# Self-Study: Reading an Antibody Interface on a Bacterial Response Regulator

The target is a response regulator transcription factor from Pseudomonas, and the sequence shown may be only one domain of it. Response regulators typically pass on a signal when one of their aspartates is phosphorylated. The binder is an antibody Fv, with one heavy and one light variable domain. Residues are numbered sequentially along each chain shown, not by an antibody scheme.

Target sequence: MPIPTPLIAVVDDDDALLASIDSLLRSVGYEAQLFACAEDFLASENVDRTDCLMTDIHMMPGISGLELQNELANRGYKFPVIFMTAHAEVSVRNQAIDRGAIGFLVKPFNGQAILDCVEDALTRSNKNTGGNA

Starting antibody, heavy then light: VH: EVQLVESGGGLVQPGGSLRLSCAASGYSIIKAPIHWVRQAPGKGLEWVGMILAGGSIKRFNPNFKDRFTISADTSKNTAYLQMNSLRAEDTAVYYCATRAPKEIGLAYWGQGTLVTVSS VL: DIQMTQSPSSLSASVGDRVTITCKSSQSITGPKSKRNALAWYQQKPGKAPKLLIYWANKLASGVPSRFSGSGSGTDFTLTISSLQPEDFATYYCQQLYSDSWTFGQGTKVEIK

Predicted starting complex, target first:
Amino acid sequence: MPIPTPLIAVVDDDDALLASIDSLLRSVGYEAQLFACAEDFLASENVDRTDCLMTDIHMMPGISGLELQNELANRGYKFPVIFMTAHAEVSVRNQAIDRGAIGFLVKPFNGQAILDCVEDALTRSNKNTGGNA
Amino acid sequence: EVQLVESGGGLVQPGGSLRLSCAASGYSIIKAPIHWVRQAPGKGLEWVGMILAGGSIKRFNPNFKDRFTISADTSKNTAYLQMNSLRAEDTAVYYCATRAPKEIGLAYWGQGTLVTVSS
Amino acid sequence: DIQMTQSPSSLSASVGDRVTITCKSSQSITGPKSKRNALAWYQQKPGKAPKLLIYWANKLASGVPSRFSGSGSGTDFTLTISSLQPEDFATYYCQQLYSDSWTFGQGTKVEIK
Repeated sequence: MPIPTPLIAVVDDDDALLASIDSLLRSVGYEAQLFACAEDFLASENVDRTDCLMTDIHMMPGISGLELQNELANRGYKFPVIFMTAHAEVSVRNQAIDRGAIGFLVKPFNGQAILDCVEDALTRSNKNTGGNA
Repeated sequence: EVQLVESGGGLVQPGGSLRLSCAASGYSIIKAPIHWVRQAPGKGLEWVGMILAGGSIKRFNPNFKDRFTISADTSKNTAYLQMNSLRAEDTAVYYCATRAPKEIGLAYWGQGTLVTVSS
Repeated sequence: DIQMTQSPSSLSASVGDRVTITCKSSQSITGPKSKRNALAWYQQKPGKAPKLLIYWANKLASGVPSRFSGSGSGTDFTLTISSLQPEDFATYYCQQLYSDSWTFGQGTKVEIK
């Protein structure tokens, strides 16, 4: 059985950032699916296939990244969530940790920081599923 | 084809309560929110609130937050608007509505259900 | 919260006329990063539910005739009907979808002479 390409969902209302992250993730062998808002991600056919979610916290208009994480948890999804934000405030970081976030990226960030965070998230997720023998 | 059907409207006395239902078909209410919009006779449209079923995402017009609640039953693909402490000014046609994919407006509407609050 | 003010409240026009309706928001409804305008326009005929015409301020909803168009950004928005038809007799509403509490304009009634 071929090993599936990891699918990274990226949710941000900044189209230029989405395009940059898409290009970067594909360059190292990940598949990316891009969404301009949380609502479009939740409506997509790809939620069940998602291996890692990268999401902005503050998106206008619409649902915040924190609300998105909470809704995914309520639906029983376990894939890691990485937040992207322009603000590294302690209260926002604490809320994300309380909800089980794996990573937290402060904008502007470089490509290596993104790749490291995604790789760490996927590695942690694989260890958590290692009981399938 | 997405369809929304409101029910539960009727005549109620001031101070009373009423629950409206919005039965959805053609899509799952976990995939797109249900919005409630009302229109008093001869007046404009007023947004009441929304729910995205899964349970954690709700929004309310602040004018209603203490009197109205929104809930959903995903097994019935139905949203509910519970209205309490009704006043004469709550007399209106109540619509439910939802968006189409990638559109931010309300593309699908029910036909509405009339609520009359009168002594 | 964000107030939406339409002008005019009503108008009369003849078939074939160009009709322009304006909508002003009390604060910007343009996404600071996306530059998208969180504004929709609706048409409503008596006894019927509203019909979505325009979303993102300038995108035609499915099945809407091309004589309808939207424009504007920030706080100032316009709906234009390029050549008014008899079936365009209706009330038109704008709506902001930017904030957590959505609001409609008060409506503009368009009557055909």

Every structure and every binding outcome below is a computed prediction from modeled complexes of antibody and target; nothing here has been measured.

The modeled site is rich in acid. On the target's helices, Glu39 and Asp40 lie in one stretch, and Glu67, Glu71 and Arg75 in another. Asp12, Asp13 and Asp56 form a further acidic patch, with Lys107 nearby, and Met60 and Pro61 offer a greasy loop. In the starting model, the heavy chain mostly faces the helices, with Arg59 pairing with Glu67 and Arg99 with Asp40. The light chain covers the acidic patch through Lys33 and the greasy loop through Ala38, Trp56 and Tyr98.

Each mutant is built on the current lead, which is the starting antibody at first. Try to answer each question before reading on.

## Mutant 1: heavy 54 and 56

Two swaps in CDR-H2 are made together: alanine in place of Gly54 and leucine in place of Ser56. How does the pair fare?

Prediction: the double mutant is predicted to bind much worse, so the starting antibody remains the current lead. In the lead, Gly54 lies lightly against target Glu71 and Asn74, while Ser56 hydrogen-bonds to Glu71 through both backbone and side chain. The mutant has no reliable modeled pose, so its new contacts cannot be read. Both swaps add bulk where the heavy chain lies close to the helix, which may be the problem, but the two effects cannot be separated.

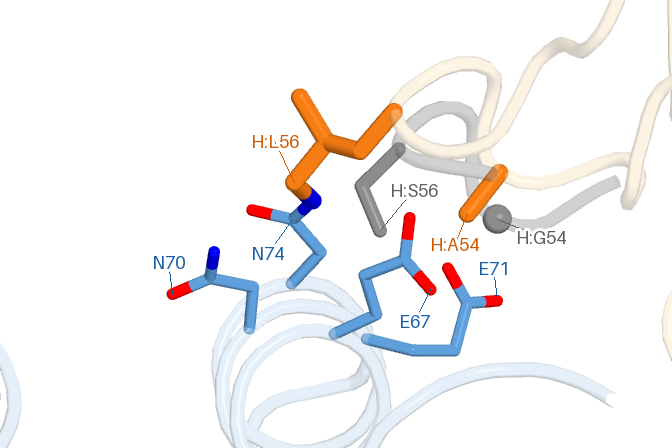
Alanine in place of heavy Gly54 and leucine in place of heavy Ser56, with the old side chains gray, the new ones orange, and target Glu67, Asn70, Glu71 and Asn74 blue. Throughout, dashed lines are the polar contacts of just the one model drawn; only those that persist from model to model count as bonds in the text.

## Mutant 2: light 97

In CDR-L3, alanine takes the place of Leu97. Does trimming this side chain matter?

Prediction: binding is predicted to improve, and this mutant becomes the current lead. The contacts do not explain why. Leucine makes only slight contact with target Pro61, and so does alanine. Elsewhere, the backbone hydrogen bond from heavy Ser56 to Glu71 even disappears from the model.

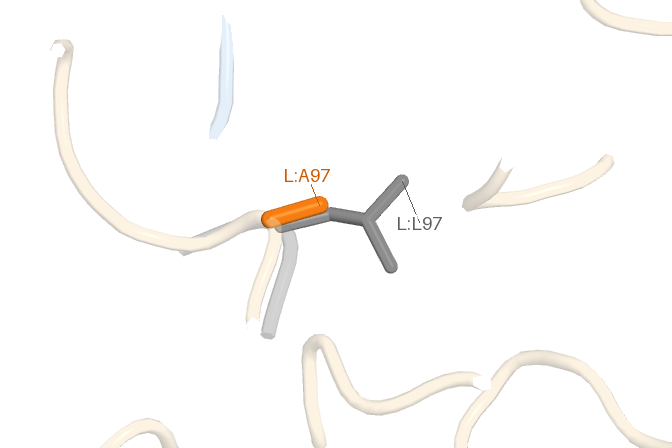
Alanine in place of light Leu97, with no target residue close enough to be drawn.

## Mutant 3: heavy 55

Still in CDR-H2, arginine replaces Gly55, bringing a long, positively charged side chain toward an acidic helix. What follows?

Prediction: predicted binding is reduced, and the current lead stays. Glycine grazes target Glu71; arginine grazes Glu71 and Asn74. Opposite charges might suggest a salt bridge, but none is modeled, and these slight contacts do not account for the loss.

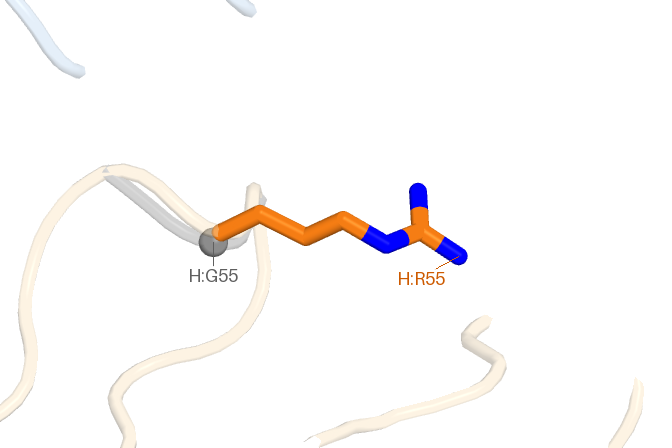
Arginine in place of heavy Gly55, with no target residue close enough to be drawn.

## Mutant 4: heavy 31

In CDR-H1, glycine replaces Lys31, removing the whole side chain. Is it missed?

Prediction: this mutant is predicted to bind worse, and the lead is unchanged. In the current lead, lysine lies snugly against target Ala43. Glycine leaves only glancing contact with Glu39, Leu42 and Ala43. The likely reason is simple: glycine has no side chain with which to cover this surface.

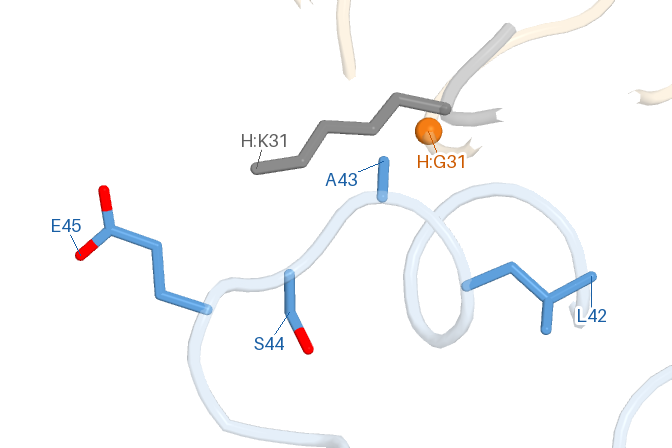
Glycine in place of heavy Lys31, with target Leu42, Ala43, Ser44 and Glu45 drawn.

## Mutant 5: heavy 54 and 56 again

Two CDR-H2 swaps come together: leucine in place of Gly54 and asparagine in place of Ser56. Asparagine, unlike leucine, can still hydrogen-bond through its side chain. Does that help?

Prediction: the pair is predicted to impair binding strongly, and the lead carries on as before. Gly54 starts in light contact with target Glu71 and Asn74, and Ser56 starts with a side-chain hydrogen bond to Glu71. Again the mutant yields no dependable pose. Added bulk at both positions is a plausible common thread with the earlier pair, though neither swap has been tested alone.

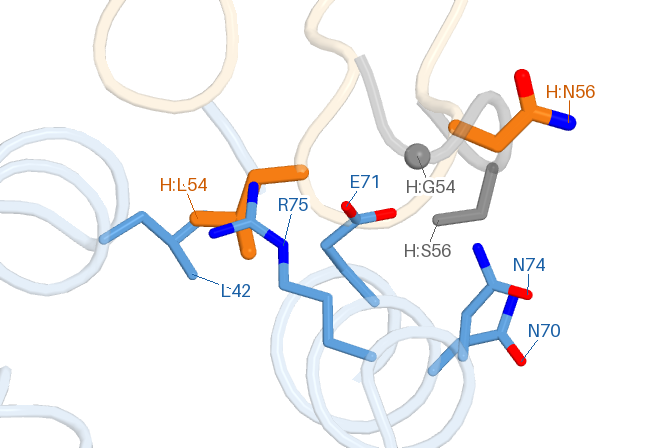
Leucine in place of heavy Gly54 and asparagine in place of heavy Ser56, laid onto the earlier design's pose, with target Leu42, Asn70, Glu71, Asn74 and Arg75 drawn.

## Mutant 6: heavy 53 and light 56

One swap falls in each chain: tyrosine in place of heavy Ala53 in CDR-H2, and glutamate in place of light Trp56 in CDR-L2. What is the combined effect?

Prediction: predicted binding is greatly reduced, so the lead holds. Heavy Ala53 only grazes target Glu71 and Arg75, whereas tyrosine gains packing against Leu42 and Glu71. Light Trp56 packs against Pro61, but glutamate has no steady contact. Heavy Ile57 also loses its packing on Glu71, and heavy Lys102 its backbone hydrogen bond to Asp40. Charged glutamate is a poor stand-in for a large aromatic ring against proline, which may contribute, but the share of each swap is unknown.

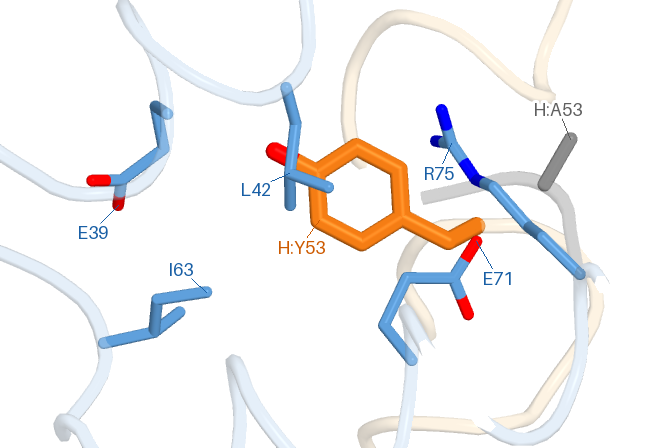
Tyrosine in place of heavy Ala53, with target Glu39, Leu42, Ile63, Glu71 and Arg75 drawn.

## Mutant 7: heavy 52

Alanine replaces Leu52 in CDR-H2. Can a smaller greasy side chain do the job?

Prediction: it is predicted to bind worse, and the current lead is kept. Leucine lightly touches target Leu42, Ile63 and Arg75; alanine lightly touches only Glu71. The smaller side chain probably gives up useful nonpolar contact.

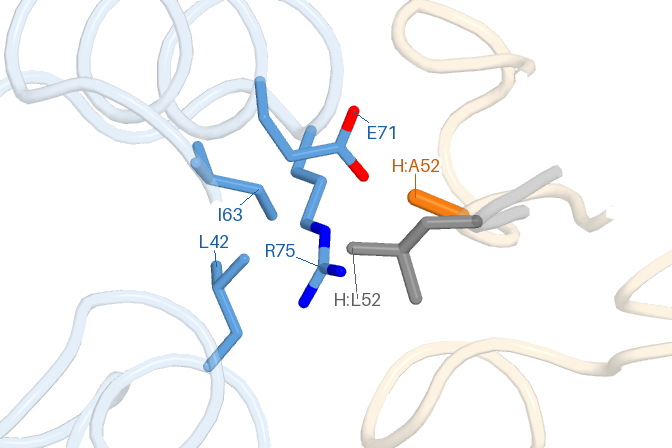
Alanine in place of heavy Leu52, with target Leu42, Ile63, Glu71 and Arg75 drawn.

## Mutant 8: light 34

Aspartate replaces Ser34 in CDR-L1. How does a negative charge suit this spot?

Prediction: the swap is predicted to impair binding, leaving the lead in place. Serine sits in light contact with target Asp13 and Met60. Aspartate puts a second negative charge near Asp13, and repulsion between the two is the likely cause.

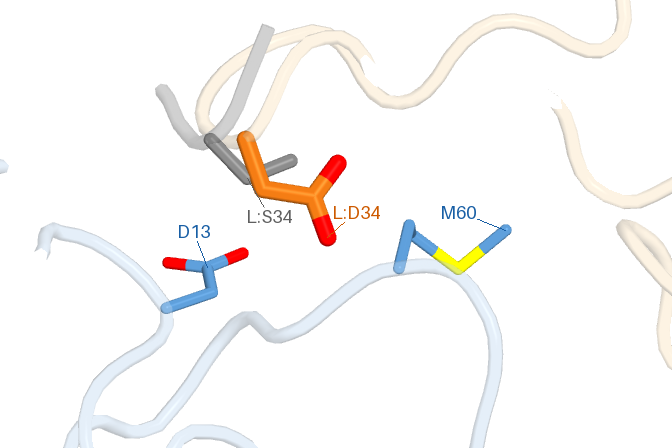
Aspartate in place of light Ser34, with target Asp13 and Met60 drawn.

## Mutant 9: heavy 30

In CDR-H1, proline replaces Ile30. Does the loop tolerate it?

Prediction: predicted binding is reduced, and the lead does not change. The contacts offer no explanation. The backbone hydrogen bond from position 30 to target Arg75 survives, and heavy Gly54 even gains one to Glu71.

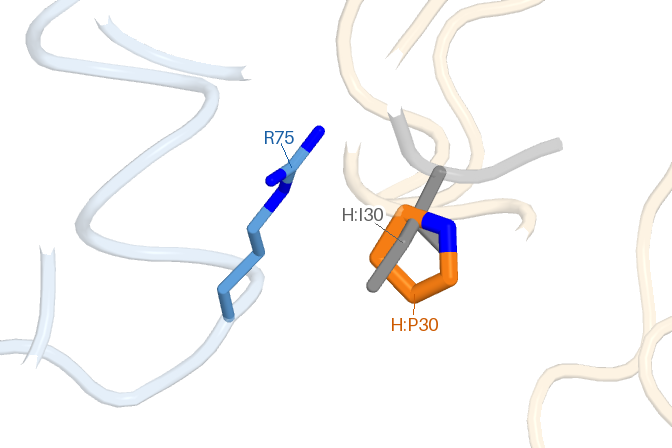
Proline in place of heavy Ile30, with target Arg75 drawn.

## Mutant 10: light 33

Isoleucine replaces Lys33 in CDR-L1, removing a positive charge beside the acidic patch. How costly is that?

Prediction: predicted binding is essentially unchanged, so the swap is not carried forward and the lead keeps lysine. Lysine forms salt bridges with target Asp12, Asp13 and Asp56, and isoleucine cannot. However, isoleucine keeps the packing on Asp13 and Asp14, and it removes an unfavorable closeness to positively charged Lys107. These losses and gains may roughly cancel.

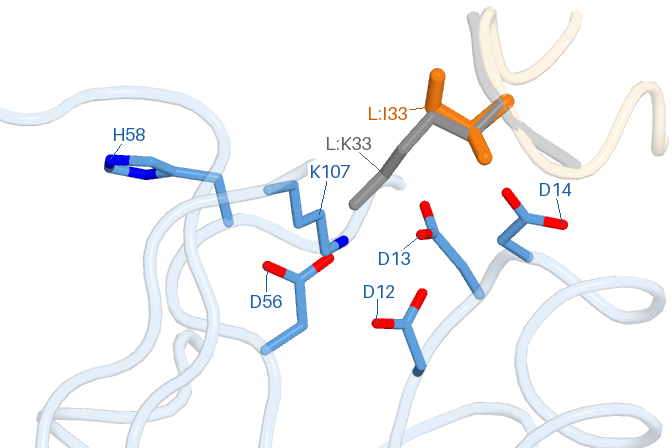
Isoleucine in place of light Lys33, with target Asp12, Asp13, Asp14, Asp56, His58 and Lys107 drawn.

## Mutant 11: heavy 99

Tyrosine replaces Arg99 in CDR-H3. Can an aromatic ring substitute for a positive charge?

Prediction: the mutant is predicted to bind worse, and the current lead remains. Arginine makes a salt bridge with target Asp40, while tyrosine finds no steady contact. Tyrosine's lack of positive charge is the likely reason.

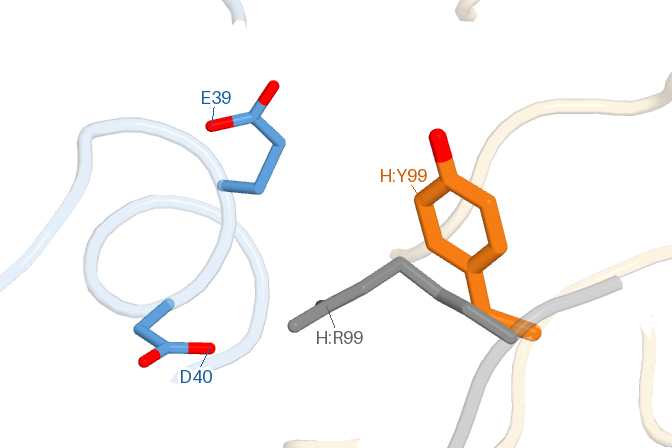
Tyrosine in place of heavy Arg99, with target Glu39 and Asp40 drawn.

## Mutant 12: light 31

In CDR-L1, arginine replaces Gly31. What does the large side chain do to its surroundings?

Prediction: it is predicted to bind much worse, and the lead stands. Glycine merely brushes target Met60, while arginine packs against Pro61. Heavy Arg59 gains a side-chain hydrogen bond to the backbone of Gly62. In exchange, light Trp56 loses its packing on Pro61, and light Tyr98 moves from Met60 to Pro61. The bulky arginine may be crowding out the aromatic contacts already there.

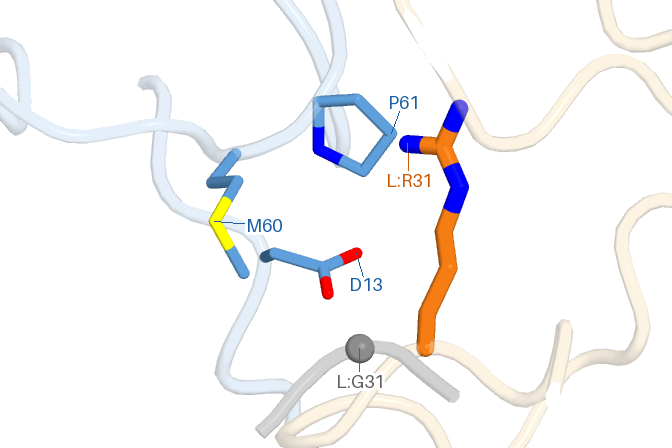
Arginine in place of light Gly31, with target Asp13, Met60 and Pro61 drawn.

## Mutant 13: light 33 and 36

Two CDR-L1 swaps are combined: valine in place of Lys33 and methionine in place of Arg36. Do they work together?

Prediction: predicted binding is much reduced, and the lead is retained. Lys33 bridges to target Asp12, Asp13 and Asp56, and Arg36 only skims the target's Ala36. No trustworthy pose emerges for the mutant. Losing two positive charges near an acidic patch may hurt more than losing one, but Arg36 has not been tested alone.

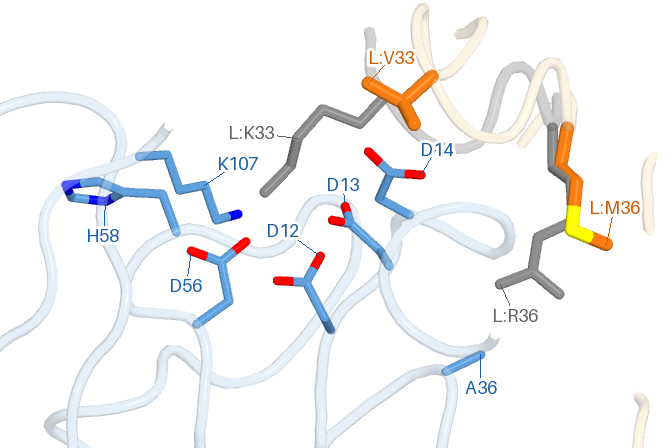
Valine in place of light Lys33 and methionine in place of light Arg36, laid onto the earlier design's pose, with target Asp12, Asp13, Asp14, Ala36, Asp56, His58 and Lys107 drawn.

## Mutant 14: heavy 101 and light 36

Valine replaces heavy Pro101 in CDR-H3, and isoleucine replaces light Arg36 in CDR-L1. What happens?

Prediction: this pair is predicted to bind far worse, so the lead is untouched. Pro101 has slight contact with target Asp40, and Arg36 with Ala36. The mutant's pose is too uncertain to read, and such light contacts do not explain so large a drop, nor show which swap matters more.

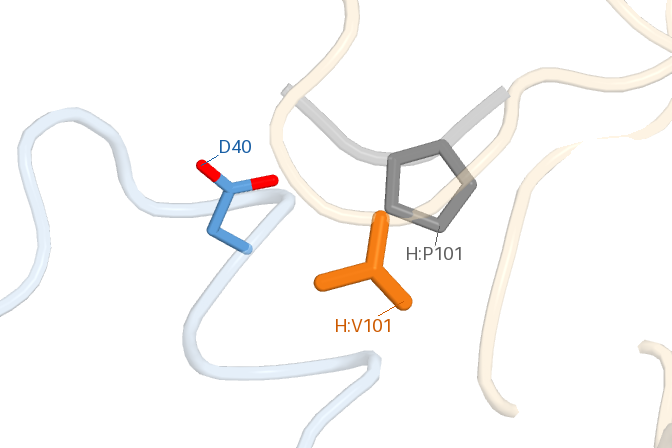
Valine in place of heavy Pro101, with target Asp40 drawn.

## Mutant 15: heavy 30 and 57

Two conservative swaps are paired: leucine in place of Ile30 in CDR-H1 and valine in place of Ile57 in CDR-H2. Can such small changes register?

Prediction: the pair is predicted to bind better and becomes the current lead. Leu30 keeps the backbone hydrogen bond to target Arg75 and adds packing against it. Val57 keeps packing on Glu67 but gives up Ile63 and Glu71. Nearby, heavy Lys31 gains a side-chain hydrogen bond to the backbone of Ser44, Leu52 packs on Glu71, and Gly54 gains a backbone hydrogen bond to Glu71. These gains may outweigh the losses, but the credit cannot be divided between the swaps.

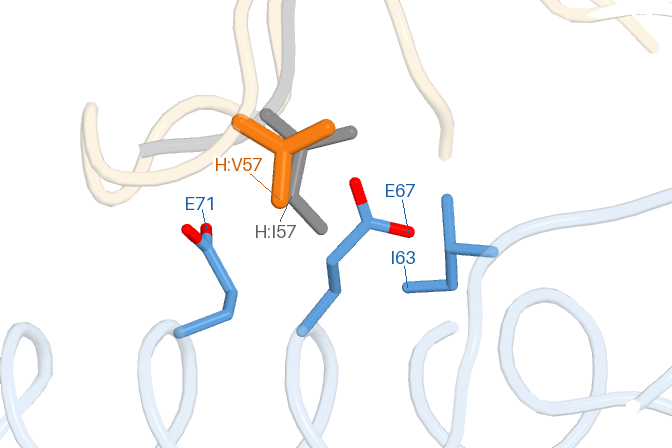
Valine in place of heavy Ile57, with target Ile63, Glu67 and Glu71 drawn.

## Mutant 16: heavy 30 and 31

In CDR-H1, isoleucine replaces Leu30, restoring the original residue, while proline replaces Lys31. How does the lead respond?

Prediction: binding is predicted to be worse, and the lead is kept. Position 30 loses both its backbone hydrogen bond to target Arg75 and its packing there. Proline still packs on Ala43, but its side chain cannot replace lysine's hydrogen bond to the backbone of Ser44. New packing by heavy Ser56 on Glu71 and Val57 on Ile63 does not make up the difference. The two swaps remain entangled.

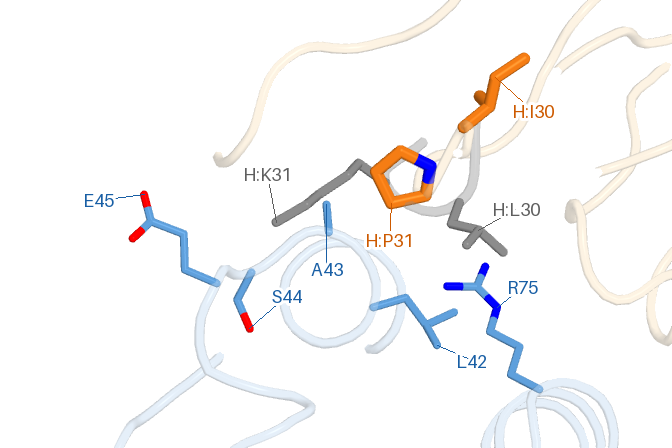
Isoleucine in place of heavy Leu30 and proline in place of heavy Lys31, with target Leu42, Ala43, Ser44, Glu45 and Arg75 drawn.

## Mutant 17: heavy 53 alone

Leucine replaces Ala53 in CDR-H2, with no other swap. Is more greasy surface useful here?

Prediction: the mutant is predicted to bind much worse, and the lead stays as it is. Alanine grazes target Glu71 and Arg75; leucine packs on Glu71, and heavy Val57 gains packing on Ile63. Yet Gly54 loses backbone hydrogen bonds to Glu71 and Asn74, and Ser56 loses one to Glu71. The larger side chain may be disturbing this hydrogen-bonded stretch.

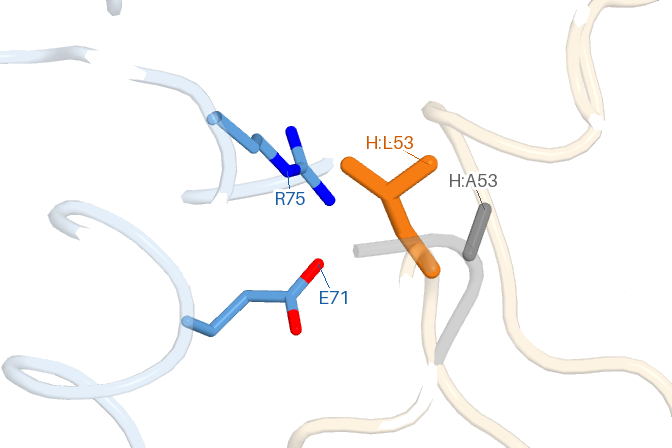
Leucine in place of heavy Ala53, with target Glu71 and Arg75 drawn.

## The best design

The best design carries three swaps from the start: alanine in place of light Leu97, leucine in place of heavy Ile30, and valine in place of heavy Ile57. It is predicted to bind far better than the starting antibody.

Final antibody, heavy then light: VH: EVQLVESGGGLVQPGGSLRLSCAASGYSILKAPIHWVRQAPGKGLEWVGMILAGGSVKRFNPNFKDRFTISADTSKNTAYLQMNSLRAEDTAVYYCATRAPKEIGLAYWGQGTLVTVSS VL: DIQMTQSPSSLSASVGDRVTITCKSSQSITGPKSKRNALAWYQQKPGKAPKLLIYWANKLASGVPSRFSGSGSGTDFTLTISSLQPEDFATYYCQQAYSDSWTFGQGTKVEIK

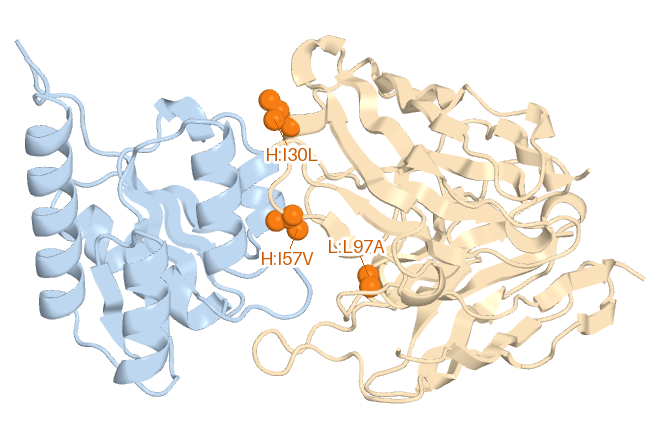
The whole final complex, with the target pale blue, the binder pale orange, and the side chains that differ from the start shown as orange spheres.

## What this target wants from a binder

The predictions favor positive charge opposite the target's acidic helices. Heavy Arg99 pairs with Asp40, and tyrosine there is worse. Heavy Arg59 pairs with Glu67 but is never tested. Heavy Lys31 is best kept: glycine alone is worse, and so is proline alongside a second swap. Charge alone is not enough, however, since arginine at heavy 55 or light 31 also lowers predicted binding.

Along Glu71, they favor a compact CDR-H2. Keep alanine at heavy 53, where leucine alone is much worse. Glycine at 54 and serine at 56 look valuable too, though they are only ever changed together. Leucine suits heavy 52 better than alanine does. At heavy 30, leucine belongs to an improved pair and proline is disfavored.

On the light chain, avoid a negative charge at position 34, beside Asp13. Lys33 meets the acidic patch, yet isoleucine serves about equally well, so its charge is not essential by itself. Arg36 deserves caution, because both pairs that remove it fail badly in prediction. Trp56 and Tyr98 supply aromatic surface for Pro61 and Met60, which makes them sensible to keep, although neither is tested alone. Alanine at light 97 is favored over leucine, for reasons the contacts do not reveal.